# Mutating an antibody Fv against a YabP/YqfC family sporulation protein

The target was a YabP/YqfC family sporulation protein from Eubacteriales.

Target sequence: MTQVHFYDQTCVHVDGYRQIVSFDTTQVLLRCKKNMLVIEGNALRIASFDEAEITVRGDIAAVRWKVEEAEKHA

Starting Fv, numbered sequentially along each chain: VH: QVQLQESGAELMKPGASVKLSCKTSGYDITEHIMEWLKQRPGHGLEWVGEIYPKFGYIKYNEKFKGRATFTADTSSNMAYMQLSSLTTEDSAIYYCARINTEGRYSDIYWGQGTSVTVSS VL: DIVMTQSPSSLSVSAGEKVTLSCKSSQSDLPEKLLKLLLAWYQQKPGQAPKLLIYGASTRYSGVPDRFTGSGSGTDFTLTISSVQAEDLAVYYCQNVIFDPKTFGAGTKLELK

Co-folded model of the target and the binder:
């Protein structure tokens, strides 16, 4: 189970992630069990992490799920 | 067993476009990220970018943005990189590499590379 | 972009000697644990694709001989080959594997005398 905790507009703590897929100062992309979690903002940095928990600081704009793309009917 | 087989050498003119392929076997191409890398003699390796077909995620290195395009055909287990507006600076070996996205950072497989030569 | 600075650019040694290759990251704003996580070492022999040697700065990939050792602290990382063998003749690269763009060092060419 993935839990996301906001601390004002400057910090997000995620419990239950599997991998840091990529990051830069505007986006942190985490692989979770089923989907990806996208943390968006400015001046983003990974402040701490371990195998299951991660803390992202900066100007937090959004946190959203990126879900599997369904097979498309045209 | 995971294998990546890249397409054959390409001889190109400046201004043309080239489409390189990477045929995968031994895994579901949608389940992991495919990276593309460029290696010029004397210039080392550059990351061109990556595609994660399952989530429709694509990231390009800014140096190649607007010229590089990644696609994947899951029915044929093929990944593609198209590079447009070729110059002699694009002469290089291009690799596809599959990386693990489920917590095993060490689980990486490389194609054999495709040589692209751009000459006037 | 994170710049990965490798030194020396080339090195010529006799078989059985110990060598130490350097890789320095320009990014000091990240926690040391993250700097280690993103650091990988590759070996590339002529005409071949790169092969992973070390990931997470110090963990040997499966099948890599014990003579290869990765270490480092802060932004300074090393790859040590305790007793160079003929088959170790290659170019060695370090890479940032997570922070976009994912950058490589320029490489260190290892030659045998």
């Amino acid at each position: 189970m993935t839990q996301v905790h906001f601390y004002d507009q400057t910090c997000v703590h995620v419990d239950g992630y599997r991998q840091i897929v990529s990051f830069d100062t505007t986006q942190v992309l985490l692989r979770c069990k089923k989907n990806m979690l996208v943390i968006e903002g400015n001046a983003l940095r990974i402040a701490s992490f371990d195998e299951a928990e991660i803390t992202v600081r900066g100007d937090i704009a959004a946190v959203r799920w990126k879900v599997e793309e369904a097979e498309k009917h045209a | 067993q995971v294998q990546l087989q890249e397409s054959g050498a390409e001889l190109m003119k400046p201004g043309a476009s080239v489409k390189l392929s990477c045929k995968t076997s031994g895994y579901d191409i949608t389940e992991h990220i495919m990276e593309w890398l460029k290696q010029r003699p004397g210039h080392g390796l550059e990351w061109v970018g990556e595609i994660y077909p399952k989530f429709g995620y694509i990231k390009y290195n800014e140096k190649f943005k607007g010229r590089a395009t990644f696609t994947a055909d899951t029915s044929s287990n093929m990944a593609y990189m198209q590079l447009s507006s070729l110059t002699t600076e694009d002469s290089a070996i291009y690799y596809c590499a599959r990386i693990n996205t489920e917590g095993r950072y060490s689980d990486i497989y490389w194609g054999q590379g495709t040589s692209v030569t751009v000459s006037s | 972009d994170i710049v990965m600075t490798q030194s020396p650019s080339s090195l010529s040694v006799s078989a059985g000697e110990k060598v130490t290759l350097s890789c320095k990251s320009s990014q000091s704003d990240l926690p040391e644990k993250l700097l280690k996580l993103l650091l990988a070492w590759y070996q590339q022999k002529p005409g071949q694709a790169p092969k992973l040697l070390i990931y997470g700065a110090s963990t040997r990939y499966s099948g890599v001989p014990d003579r290869f050792t990765g270490s480092g602290s802060g932004t300074d990382f090393t790859l040590t080959i305790s007793s160079v063998q003929a088959e170790d003749l290659a170019v060695y690269y370090c890479q940032n594997v997570i922070f976009d763009p994912k950058t490589f060092g320029a490489g260190t060419k290892l030659e045998l005398k």

All structures and changes in binding described here were computed, not measured.

## Candidate 1

Variant VH Y57K + VH G103S + VL F99W had far lower predicted affinity than its parent, the starting Fv. In the parent, VH Y57 hydrogen-bonded to target S22 and lay against target L29 and M36. VH G103 made a backbone hydrogen bond to target Q19, and VL F99 rested on target F23 and D24. The variant could not be placed reliably on the target, so its contacts offered no explanation.

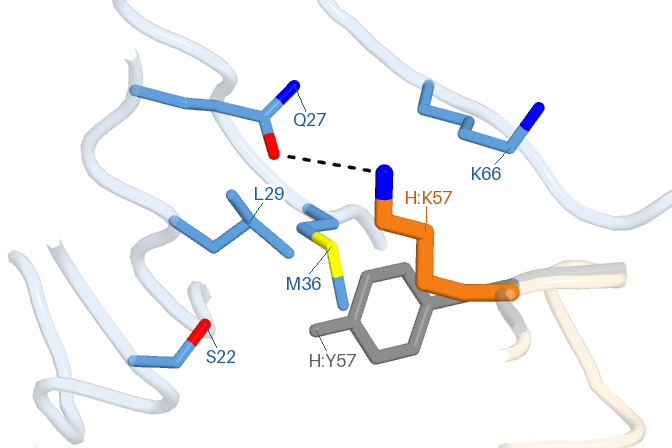
VH Y57K near target S22, L29 and M36, with the old side chain gray, the new one orange and target residues blue. Throughout, dashed lines are the polar contacts of just the one model drawn; the description keeps to bonds found in a majority of the models.

## Candidate 2

Computationally, the binder carrying VL L37F + VL I98L bound favorably compared with the parent. VL F37 met target F49 as the leucine had, perhaps gaining from contact between aromatic rings. VL L98 gave up packing against target S22 but kept target I20 and F23, including a main-chain hydrogen bond with F23. Neither mutation could be credited alone, and both passed into the new parent.

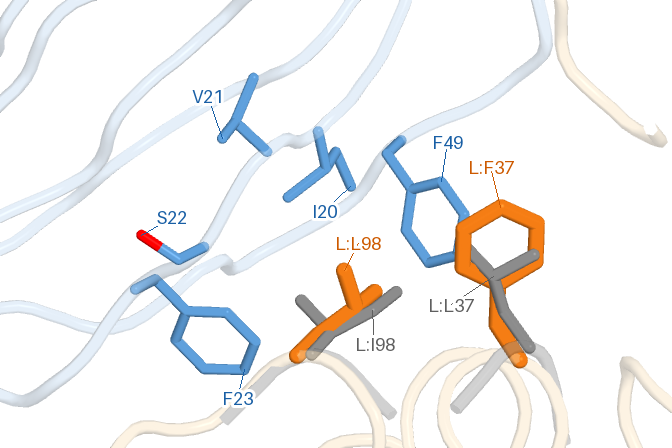
VL L37F + VL I98L with target I20, S22, F23 and F49.

## Candidate 3

When VH Y57D + VL L30I + VL F99D was modeled, the complex was strongly destabilized relative to the parent. VH D57 traded the tyrosine's hydrogen bond and packing for a salt bridge with target K66. VL I30 lost contact with target F23, and VL D99 only grazed target F23 and D24. The new ion pair apparently could not repay the lost nonpolar contact.

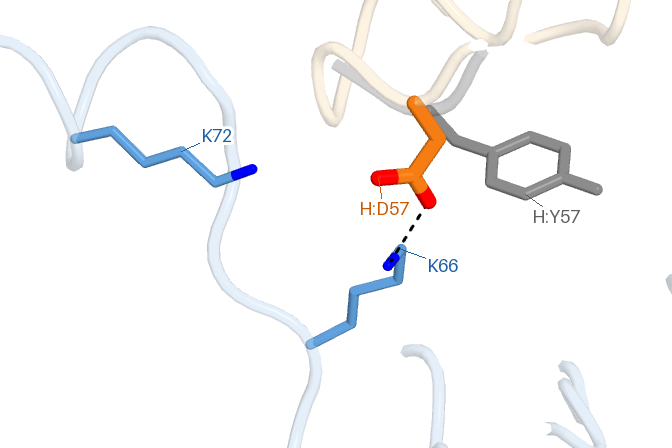
VH Y57D with target K66 and K72, the parent superimposed on the new pose.

## Candidate 4

Variant VH Y57T + VH G103Y + VH R104F had much lower predicted affinity than the parent. VH Y103 made a backbone hydrogen bond to target Q19, and VH F104 covered target Q19, F49 and E51. However, VH T57 touched target K66 instead of S22, L29 and M36, and VH K59 lost its salt bridge with target D24. The losses in CDR-H2 may have outweighed the gains in CDR-H3.

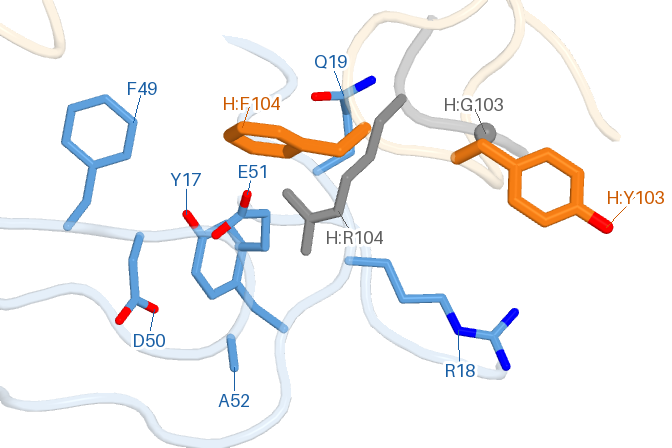
VH G103Y + VH R104F with target Q19, F49 and E51.

## Candidate 5

Computationally, the binder carrying VH Y52F + VH F55Y + VH Y57G bound very unfavorably compared with the parent. Lacking a hydroxyl, VH F52 lost the hydrogen bond to target R31. VH Y55 no longer lay against target R31 and N35, VH G57 had no side chain to cover target L29 and M36, and the pose shifted. Together, the original aromatic residues seemed to hold CDR-H2 in place.

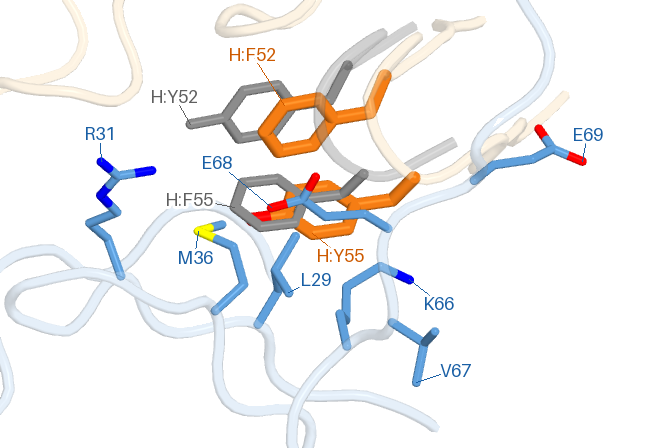
VH Y52F + VH F55Y with target R31, M36 and K66 to E69.

## Candidate 6

When VL F99Q + VL D100S was modeled, the complex was about as stable as the parent's. VL Q99 kept contact with target F23 but not D24. VL S100 removed a negative charge near target D24, added a hydrogen bond to target S22 and preserved the main-chain bond with target F23. Better polar contacts may have offset reduced packing, and the parent was retained.

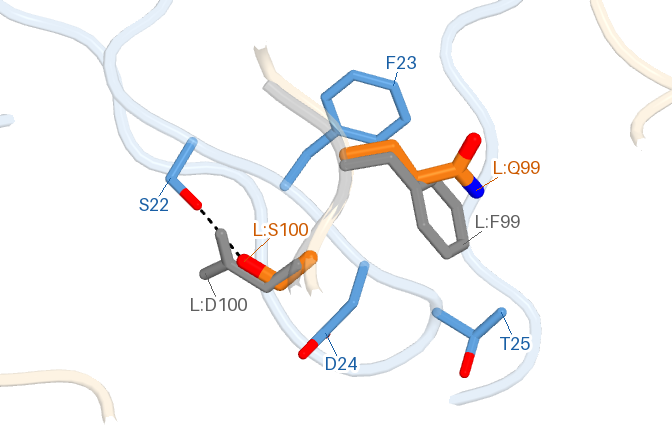
VL F99Q + VL D100S with target S22, F23 and D24.

## Candidate 7

Variant VH Y52N + VL L98M + VL D100S had far lower predicted affinity than the parent. VL M98 reproduced the leucine's contacts, and VL S100 kept the main-chain bond with target F23. The short VH N52, however, lost both packing and hydrogen bonding with target R31 and scarcely reached target M36. It was the likeliest cause, although it was not tested alone.

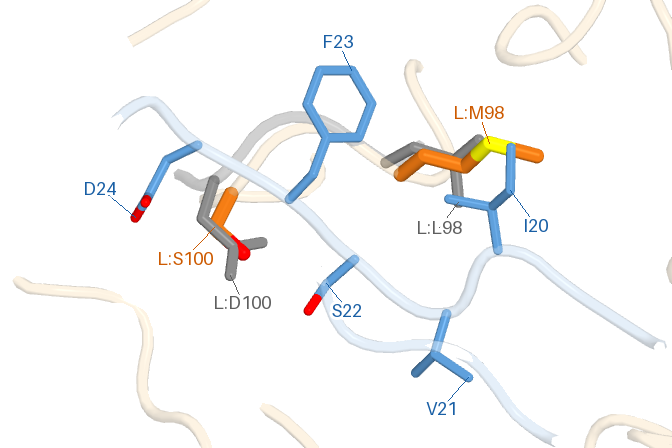
VL L98M + VL D100S with target I20 to D24.

## Candidate 8

Computationally, the binder carrying VH E50R + VL P31Q + VL F37D bound comparably to the parent. VH R50, like the glutamate, only skimmed the target. VL Q31 loosened the contact with target A47, while VL D37 still lay against target F49. New packing on target V21 by VH I33, Y52 and Y57 may have balanced losses such as the hydrogen bond from VL K33 to the target F49 backbone. The parent was kept.

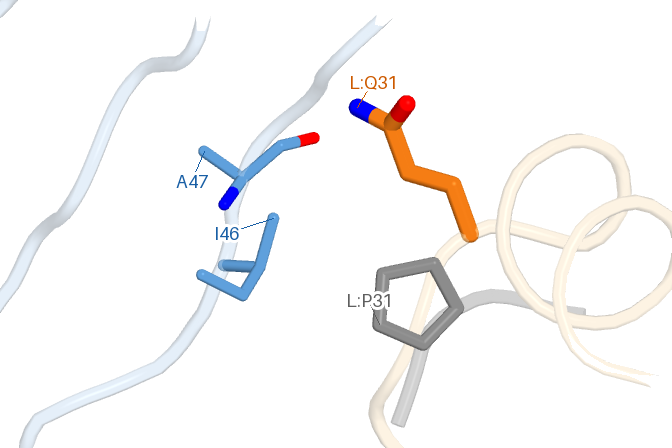
VL P31Q with target I46 and A47.

## Candidate 9

When VH I33S + VH F55W + VL L98T was modeled, the complex was greatly destabilized relative to the parent. VH S33 lost a marginal contact with target V21. The bulkier VH W55 lost packing against target R31 and the backbone hydrogen bond to target K66. VL T98 still touched target F23 but lost the main-chain bond to it, along with contact with target I20. Any of these could have contributed.

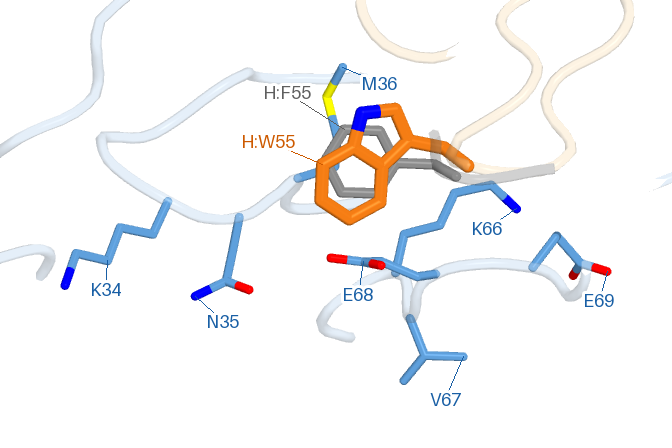
VH F55W with target N35, M36 and K66 to E69.

## Candidate 10

Variant VH E102I + VL L98V had much lower predicted affinity than the parent. VH I102 exchanged a salt bridge with target R31 for packing against target I20. VL V98 touched target I20, S22 and F23 but, like threonine, lacked the main-chain bond with F23. Isoleucine, leucine and methionine had all supported that bond, suggesting that it depended on a sufficiently long side chain.

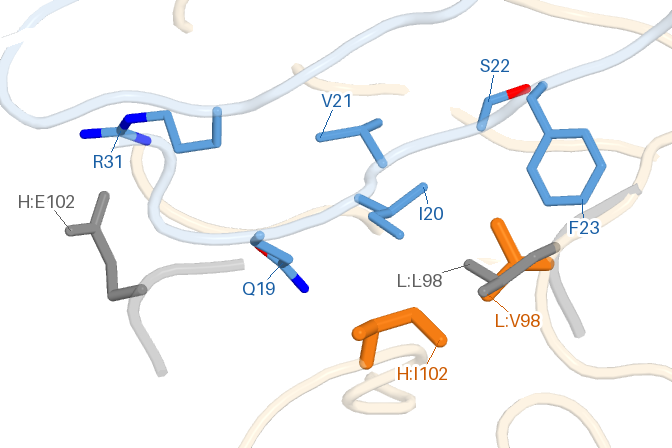
VH E102I + VL L98V with target I20, S22, F23 and R31.

## Candidate 11

Computationally, the binder carrying VH F55Q + VH R104H + VL F99K bound far less favorably than the parent. VH F55 had nestled among target R31, N35, M36 and K66 to E68, and VL F99 had covered target F23 and D24, whereas VH R104 had made little contact. Removing both phenyl rings was plausibly costly, but no dependable model of the complex emerged to show it.

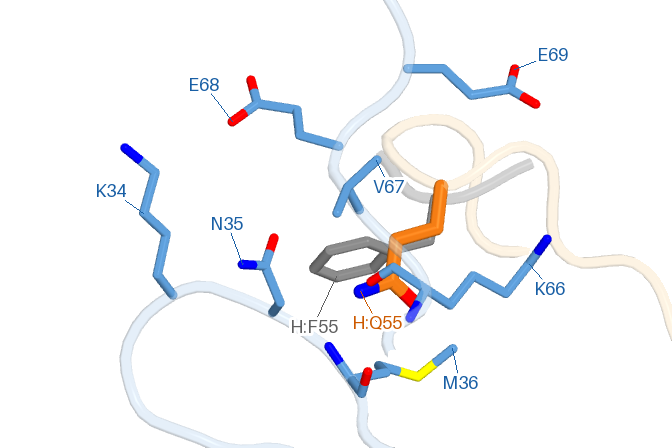
VH F55Q with target N35, M36 and K66 to E69, the variant superimposed on the parent's pose.

## Candidate 12

When VL L34I + VL K102R was modeled, the complex was strongly destabilized relative to the parent. VL I34 kept target I46 and F49 but lost F23, while VL R102 gained a hydrogen bond to the target V21 backbone. These contacts did not explain so large a drop, since VL L34 had also left target F23 in candidate 6 without a net penalty.

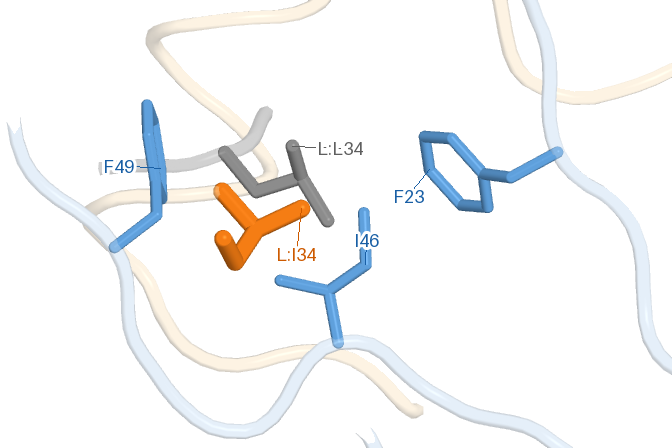
VL L34I with target F23, I46 and F49.

## Candidate 13

Variant VH I33L + VL F99Q + VL D100S had higher predicted affinity than the parent. VH L33 settled against target V21, which the isoleucine had only brushed, and VL Q99 and S100 behaved as in candidate 6. Nearby, VH E31 gained a salt bridge with target R31, and VH E50 replaced VH Y57 as a hydrogen-bond partner of target S22.

Only VH I33L distinguished this variant from the neutral candidate 6, so it accounted for the gain in this background, probably because leucine's shape fitted target V21 better. All three mutations were carried forward.

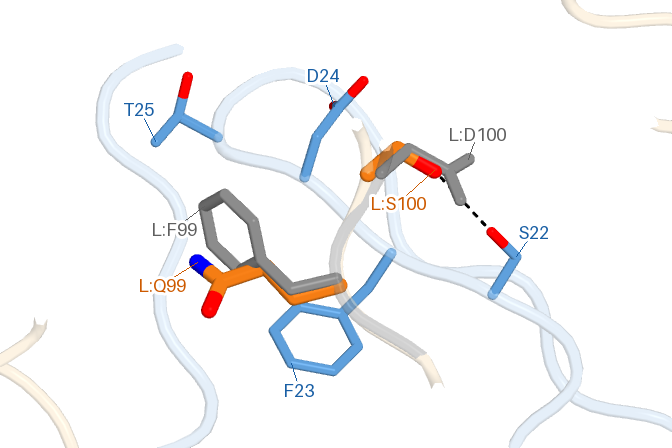
VL F99Q + VL D100S with target S22 to T25.

## Candidate 14

Computationally, the binder carrying VH F55Y + VL F37M bound unfavorably compared with the parent. VL M37 maintained contact with target F49. VH Y55 added a hydrogen bond to the target K34 backbone but left target R31, which also lost its salt bridge with VH E31 and its hydrogen bond with VH Y52. Disruption around that arginine was a plausible cause.

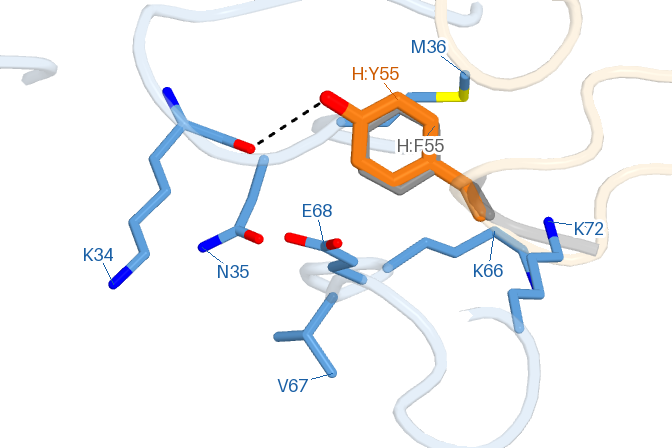
VH F55Y with target K34 to M36 and K66 to E68.

## Candidate 15

When VH R104L + VH Y105N + VL V97I was modeled, the complex was stabilized relative to the parent. VH L104 gave up the arginine's salt bridge with target E51 but spread across target F49, D50 and E51. Broader packing may have been worth more than the ion pair. Neither VH 105 nor VL 97 made lasting target contact before or after, although indirect effects remained possible. This variant became the parent.

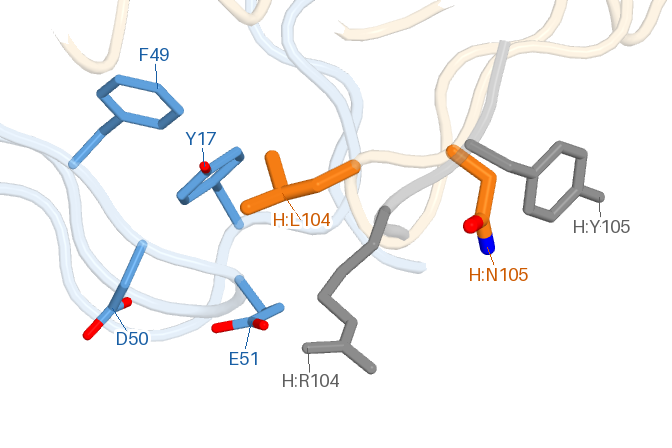
VH R104L + VH Y105N with target Y17, F49, D50 and E51.

## Candidate 16

Variant VH Y52F + VH F55D + VH L104F had far lower predicted affinity than the parent. VH F104 covered the same residues as the leucine. VH F52 lay against target R31 and M36 but lacked the hydrogen bond to R31, and VH D55 retained only target K66 from the phenylalanine's broad footprint. The CDR-H2 mutations were therefore the likelier cause.

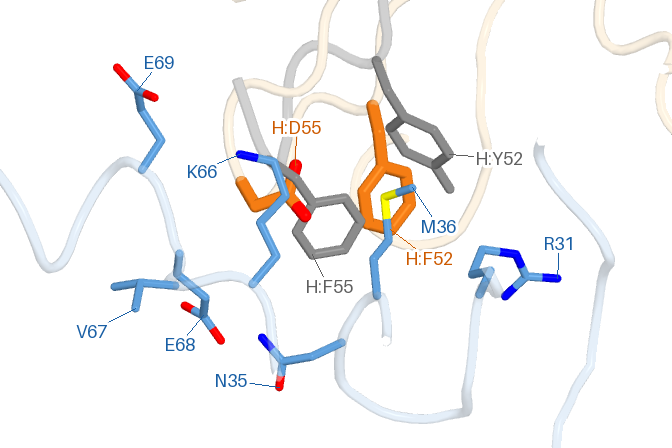
VH Y52F + VH F55D with target R31, M36, K66 and E68.

## The resulting design

Candidate 15 was the best overall and was predicted to bind far better than the starting Fv, with a confidently modeled interface. It carried VH I33L + R104L + Y105N and VL L37F + V97I + I98L + F99Q + D100S.

Final sequence: VH: QVQLQESGAELMKPGASVKLSCKTSGYDITEHLMEWLKQRPGHGLEWVGEIYPKFGYIKYNEKFKGRATFTADTSSNMAYMQLSSLTTEDSAIYYCARINTEGLNSDIYWGQGTSVTVSS VL: DIVMTQSPSSLSVSAGEKVTLSCKSSQSDLPEKLLKFLLAWYQQKPGQAPKLLIYGASTRYSGVPDRFTGSGSGTDFTLTISSVQAEDLAVYYCQNILQSPKTFGAGTKLELK

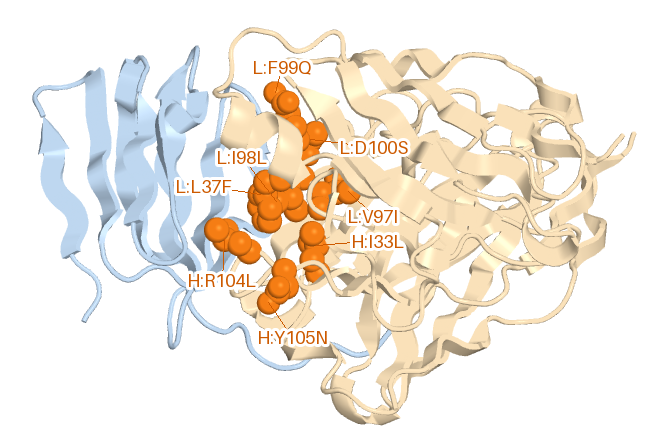
The final complex, with the target pale blue, the binder pale orange and side chains that differ from the start as orange spheres.

## What this target wants from a binder

Along the target strand from I20 to D24, the predictions favored nonpolar packing combined with main-chain pairing: leucine at VH 33 against target V21, and leucine at VL 98 against target I20 and F23, with VL 98 and 100 bonded to the F23 backbone. Glutamine at VL 99 and serine at VL 100 were tolerated together. Around target F49, the favored design placed leucines at VH 104 and VL 34 and phenylalanine at VL 37, although that last position seemed less demanding.

Near target L29, R31 and M36, the predictions favored keeping the CDR-H2 aromatics: tyrosine at VH 52 for its hydrogen bond, phenylalanine at VH 55 for its broad packing, and tyrosine at VH 57. Every candidate that replaced one fared worse, though always alongside other mutations. With the same caveat, the predictions argued against shortening VL 98 to valine or threonine, and against accepting a new polar contact at the cost of that aromatic packing.